# Designing a minibinder for a cyclic nucleotide-binding domain-containing protein

The target is a cyclic nucleotide-binding domain-containing protein from Planctomycetota, or possibly one domain of it.

Target sequence: MKVELVRAELQRLLRQSPFRTFIITLKGGERAIIEHPENVAWDPRPGSSSDFYVLTGSLRLFSTFADVSSVAILSGGGDVPGEAIAE

Starting binder sequence: SAKETIKRLINMAEGFLEMTEKELEEAGGKSKELKKEIELAKQALELLRKMLKGEFTKKDEKKVKKLAKKAESVPPEDSGGVLKNVFAALLSQ

Predicted complex (target, then binder):
């Protein structure tokens, strides 16, 4: 999976106005439901590590962008900007 | 491991601090909000480094709680809620 693609997609989703809930699915099957931009965090420096952190009411974990199997937004619209990224 | 997690949090907080200092410079040093974020990041790093060295005390726990409340008002950035996540991790240690 391309780390830069995942990072860019997550950044785009975090910038949404209004914010749209999205789901990060990891290769091990773990799903993180991101309802607020503060539910995720990573090092903002260009060329930094691929680590990211998830903080939700039910989940606290470190993962890497390389372990992301898909990103999908919860929407019924046909013009959804955050399409799933599958590996 | 707990040590690896702390190191990853340090790296993330260092990145946040570096990029926020650049933003303040680009704003001509004229942002109270960016200055607050920089101070919070510096305090978080001090606490994370103490925790990595096994020097984290009960007084530090109280400090984390106070700083975490201050971090709640910091808006998320393009890389998410770095300060909120770092202080939440410090509270859970």

Every structure and binding outcome described here comes from prediction, and none has been measured.

## Helix 1 of the binder

Q: The starting design serves as the parent sequence, meaning the best design so far. What does G15N, in helix 1, do to it?

A: It is predicted to impair binding severely. Binder G15 lies just within reach of target loop residues D43, P44 and R45, and with asparagine the binder can no longer be placed reliably. Glycine has no side chain, so a likely explanation is that this close approach leaves no room for one.

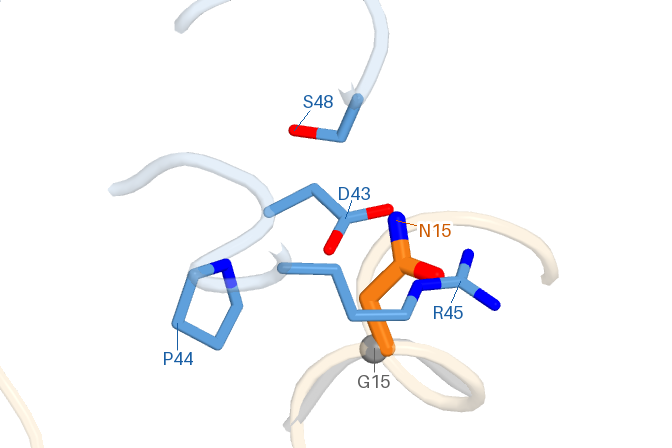
G15N laid onto the parent's pose, with the old residue gray, the new side chain orange and target D43, P44, R45 and S48 blue. Each close-up shows one of several predicted models, with close polar atoms joined by dashes; only those that persist from model to model count as bonds in the text.

Q: What about E14L, one position earlier?

A: Predicted binding is reduced. Glutamate and leucine both only graze target R45, though the acid may offer some attraction at a distance. Elsewhere, binder K84 loses its salt bridge to target E38, and binder N85 comes away from target L55.

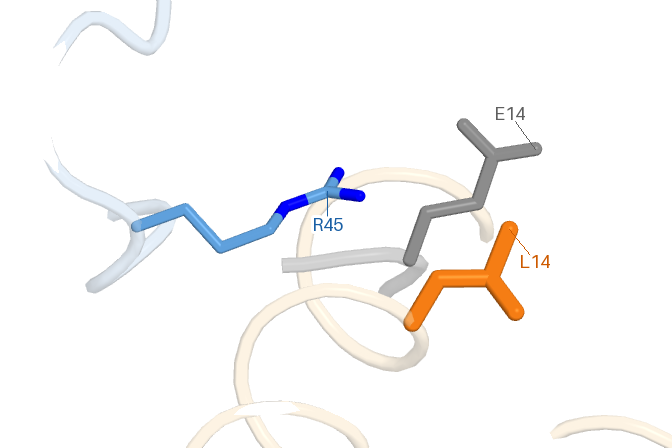
E14L beside target R45.

Q: How does the design fare with R8Q, which puts a neutral amide in helix 1?

A: This mutation is predicted to be harmful. Binder R8 rests against target D51 and F62 and forms a salt bridge with D51, whereas glutamine keeps only the contact with F62. The position appears to need a positive charge as well as a chain that can lie against the ring.

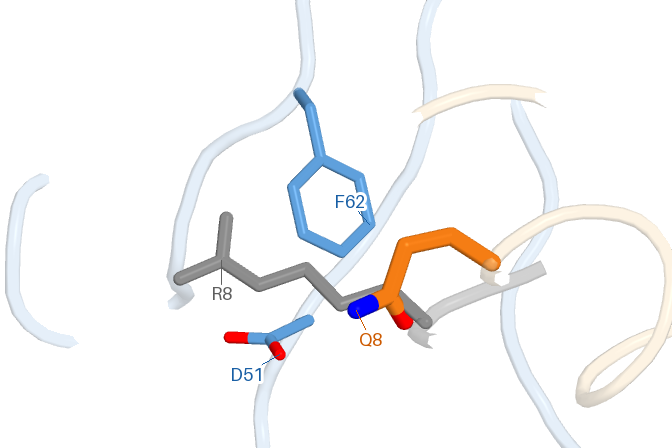
R8Q with target D51 and F62.

## The binder loop and the helices around it

Q: What happens with G80L, in the loop before helix 4?

A: It is predicted to impair binding. Binder G80 sits lightly against target L14, P37, V40 and A41, but leucine finds no lasting partner. Its binder neighbour S79 also loses its hydrogen bonds and packing with target W42, suggesting that the loop needs glycine to take up its shape.

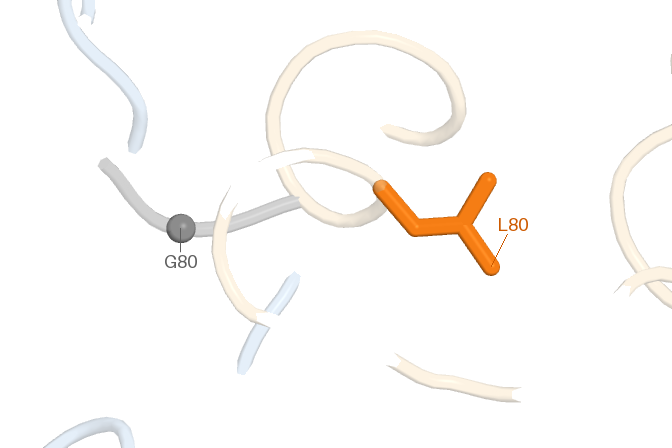
G80L, with the parent binder laid onto the new pose.

Q: How does T5F, which adds an aromatic ring early in helix 1, affect the design?

A: Predicted binding is reduced. Binder T5 lies against target F62, and phenylalanine keeps that contact while also reaching target Y53. The contacts do not explain the decline, but they show that touching more of the target is not always a gain.

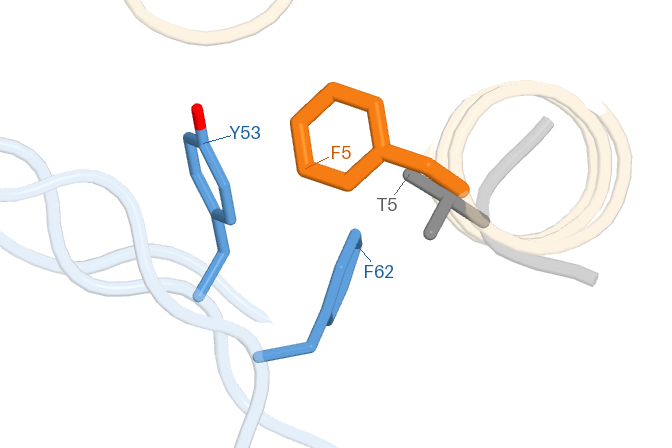
T5F with target Y53 and F62.

Q: What does A89S do in helix 4?

A: The added hydroxyl is predicted to be harmful. Binder A89 skims target Y53, and serine also comes near target L55 and R60 without gripping either. Binder T5 and L9 leave target F62, and the salt bridge from binder K84 to target E38 disappears. A polar group may be poorly suited to this partly hydrophobic spot.

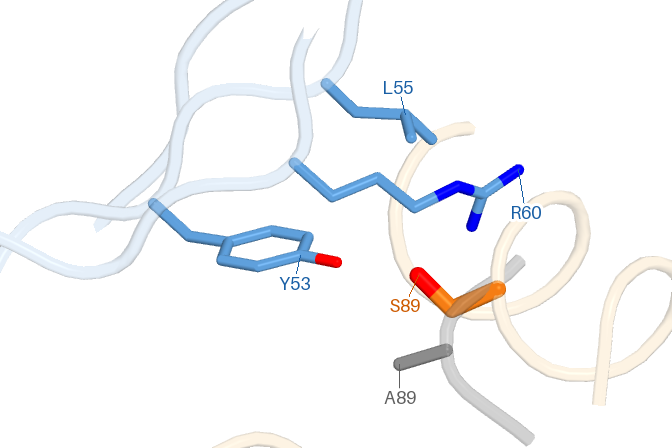
A89S near target Y53, L55 and R60.

Q: Does E77V, which removes a negative charge from the binder loop, make a difference?

A: Predicted binding is essentially unchanged, and the parent sequence stays as it is. Either side chain only brushes target L14, so the glutamate seems to contribute little. Binder V82 loses its packing against target A41 at no evident cost.

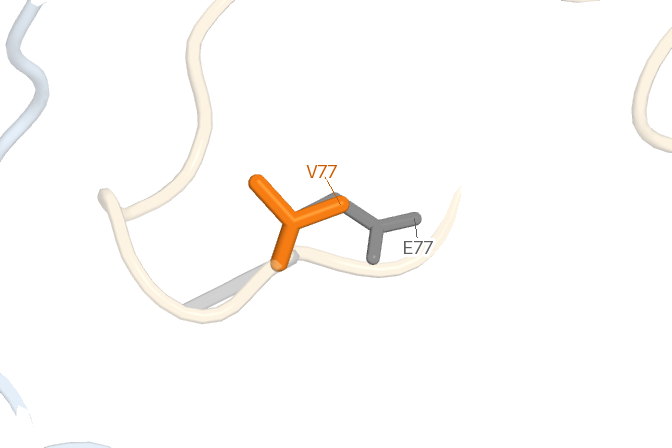
E77V in the binder loop.

Q: What about a similar mutation next door, D78V?

A: This one is predicted to impair binding. Binder D78 forms a salt bridge with target R15, while valine makes only glancing contact with target Q11, L14, R15 and W42. Unlike its neighbour, this acid has a charged partner, which probably explains why it is harder to replace.

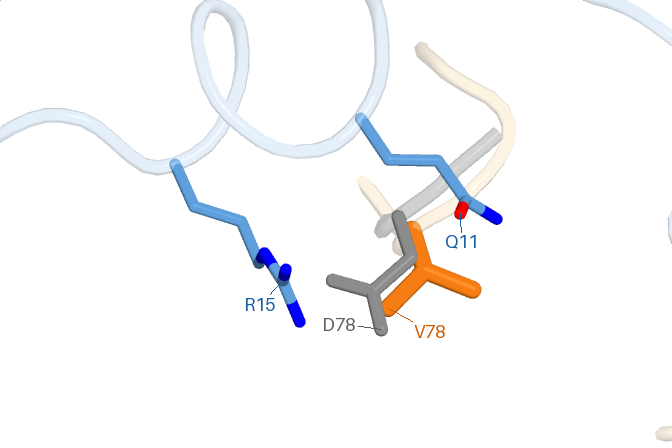
D78V with target Q11 and R15.

Q: How does the same loop respond to P76L?

A: Predicted binding is reduced. Leucine rests on target P37 just as proline does, but farther away binder R8 loses its salt bridge to target D51, and binder T5 and L9 shift from target F62 to Y53. Proline restricts the backbone, and that stiffness may help seat the whole binder.

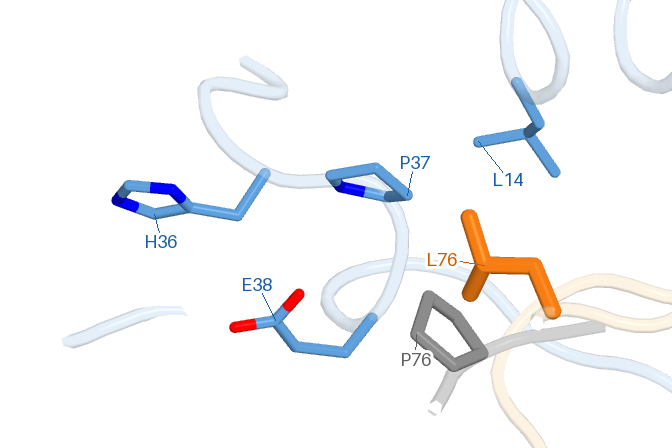
P76L among target L14, H36, P37 and E38.

Q: What follows from D78F, which places a large ring in the loop?

A: It is predicted to be harmful. The salt bridge to target R15 gives way to a backbone hydrogen bond with target Q11. Since valine and phenylalanine both fall short of aspartate, hydrophobic bulk seems a poor substitute for the charge pair.

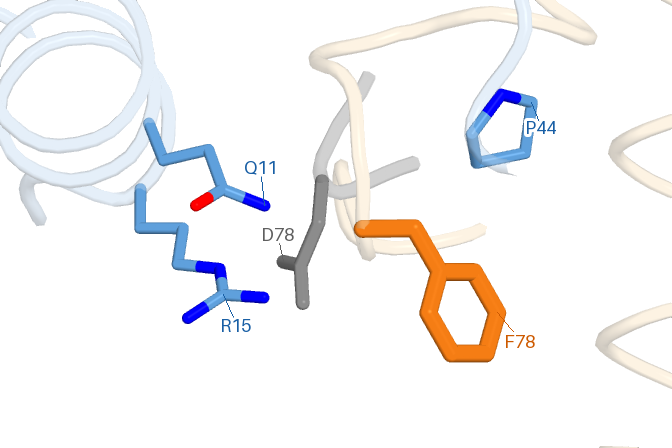
D78F with target Q11, R15 and P44.

## Around the target's strands

Q: What does the same ring do in helix 4, as A89F?

A: Here it is predicted to be harmless, though it brings no gain and is not kept. Like alanine, phenylalanine only skims target Y53, and it adds a faint touch on target R60. Taken with A89S, this suggests that the position tolerates size more readily than polarity.

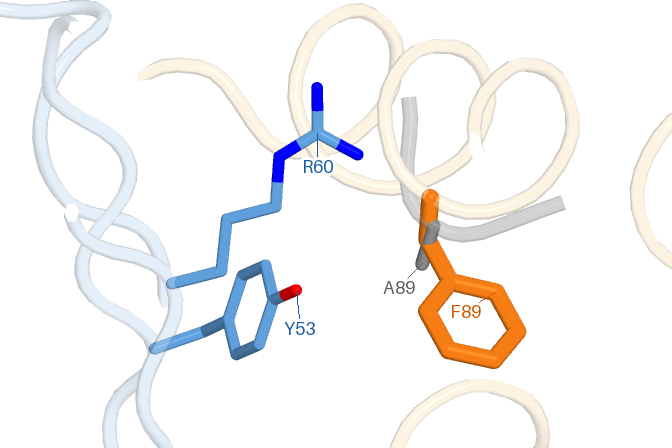
A89F near target Y53 and R60.

Q: How does R8H, in helix 1, compare with the parent sequence?

A: Histidine is predicted to impair binding. It stays against target F62 but gives up arginine's packing and salt bridge with target D51. Being shorter and mostly uncharged at neutral pH, it probably shares glutamine's shortcoming.

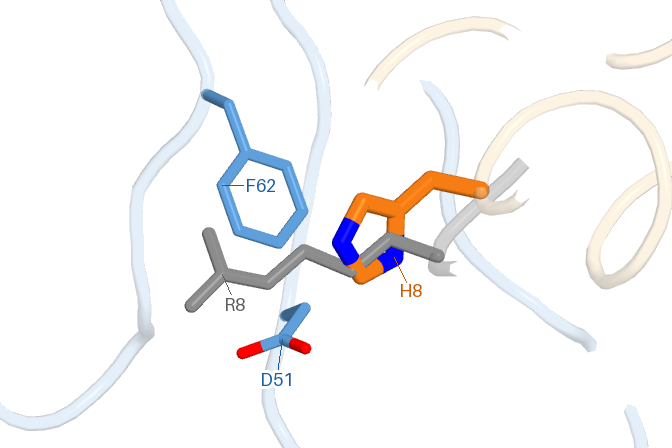
R8H with target D51 and F62.

Q: What is the effect of A88V, a small enlargement in helix 4?

A: Predicted binding is about the same, so the parent sequence keeps its alanine. Binder A88 hardly reaches target L55, whereas valine settles against it. Although the hydrophobic pairing is chemically reasonable, it gives no clear advantage.

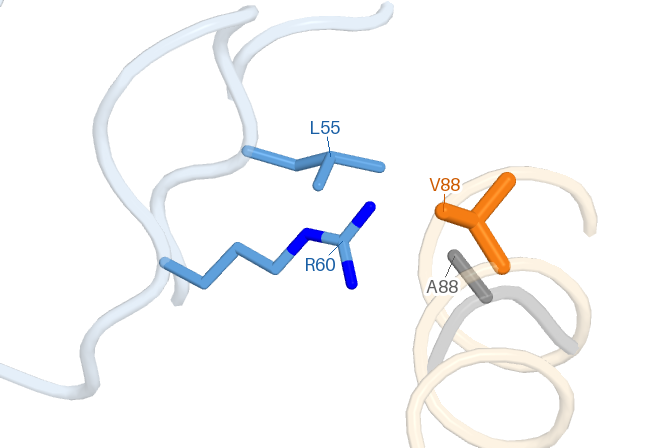
A88V with target L55 and R60.

## The binder loop's backbone

Q: Does trimming a loop side chain with V74A matter?

A: Yes, it is predicted to be harmful. Neither valine nor alanine keeps contact with the target, yet binder L9, V82 and N85 lose their packing against target F62, A41 and Y53, respectively. The effect is presumably indirect, with V74 supporting the binder's own shape.

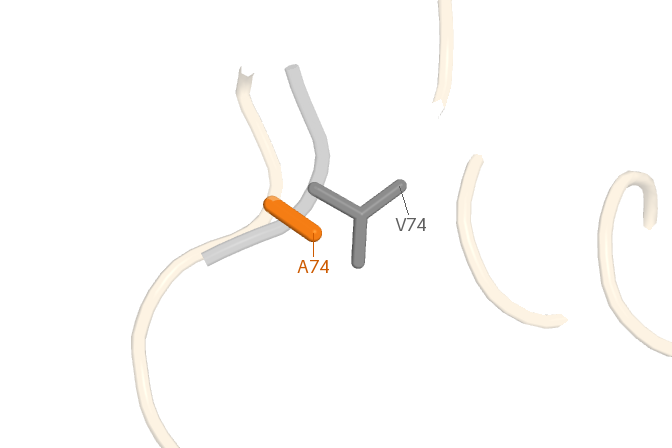
V74A in the binder loop.

Q: What happens with G81N, just before helix 4?

A: Predicted binding is reduced. The backbone of binder G81 forms a hydrogen bond with the backbone of target V40. Asparagine loses this bond and sits only loosely near target P37, E38, V40 and A41, while binder V82 slips off A41. A side chain here probably holds the backbones apart.

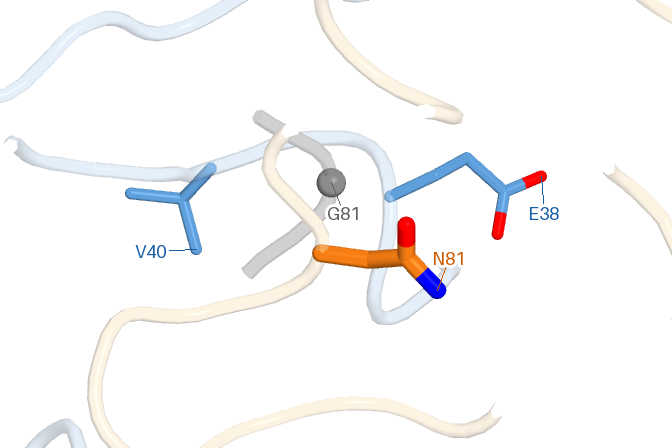
G81N beside target E38 and V40.

## Charged positions in helix 1 and the loop

Q: What does R8K, which exchanges one positive residue for another, do in helix 1?

A: It is predicted to improve binding, and this design becomes the parent sequence. Lysine keeps arginine's packing against target D51 and F62 and its salt bridge with D51. That fits the need for positive charge inferred from glutamine and histidine, though the contacts do not show why lysine outdoes arginine.

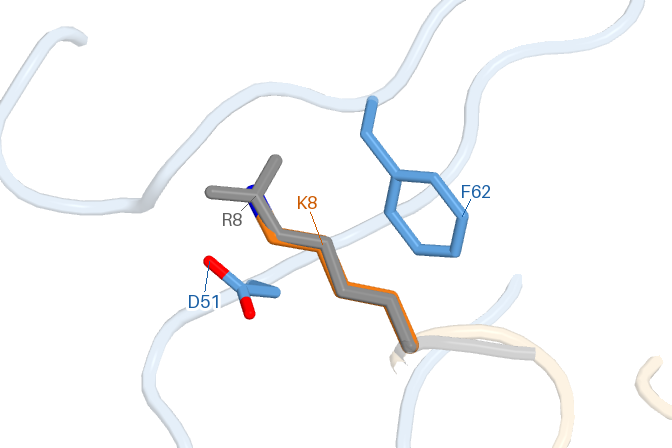
R8K with target D51 and F62.

Q: With K8 in place, how does the charge reversal E77R in the loop fare?

A: It is predicted to be helpful and joins R8K in the parent sequence. Arginine, like glutamate, only brushes target L14, but binder D78 now packs against target R15, its salt bridge partner. Because valine made no difference in the earlier parent, simply removing the acid is unlikely to be the reason. Arginine may instead help position the neighbouring aspartate.

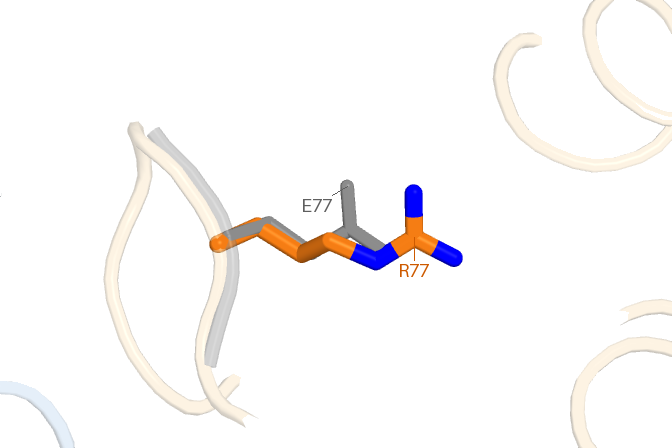
E77R in the binder loop.

## The whole interface

The best design carries R8K and E77R, and its predicted binding is greatly improved over that of the starting design.

Final binder sequence: SAKETIKKLINMAEGFLEMTEKELEEAGGKSKELKKEIELAKQALELLRKMLKGEFTKKDEKKVKKLAKKAESVPPRDSGGVLKNVFAALLSQ

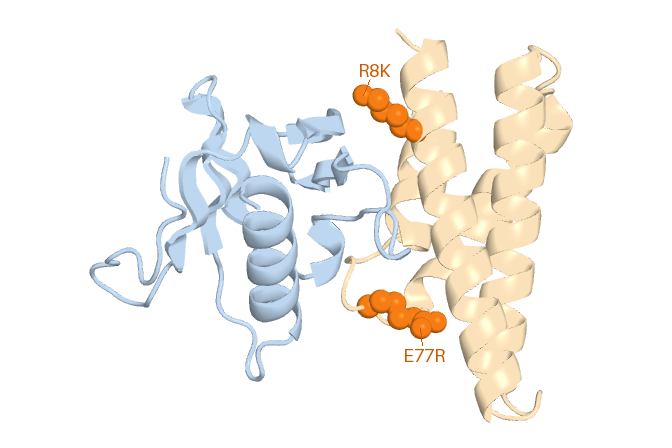
The final complex, with the target pale blue, the binder pale orange and the side chains from R8K and E77R shown as orange spheres.

In binder helix 1, the predictions favor a long, positive side chain at position 8, with lysine the best of those tried. K8 lies against target D51 and F62, although its salt bridge is absent from the final model. Binder T5 and L9 also cover F62, and binder M12 rests on target A41, W42 and Y53. Binder N11, E18 and M19 meet target R45 through hydrogen bonding, charge pairing and packing.

In the binder loop, the predictions favor proline at 76 against target P37, arginine at 77, and aspartate at 78 opposite target R15. Binder S79 and G81 bond to the target backbone at W42 and V40. Helix 4 supplies polar partners, with K84 and N85 engaging target E38 and S92 bonding to target R60. Several of these residues were never varied, so their importance is inferred from the models alone.

The predictions disfavor the larger residues tried at binder glycines 15, 80 and 81, the loss of charge at 8, 14 or 78, a ring at 5, serine at 89, and the replacements tried for V74 and P76. Extra hydrophobic bulk at 88 or 89 is tolerated but earns nothing. Overall, they favor a binder that matches this target's charges and leaves room for the backbones to come close.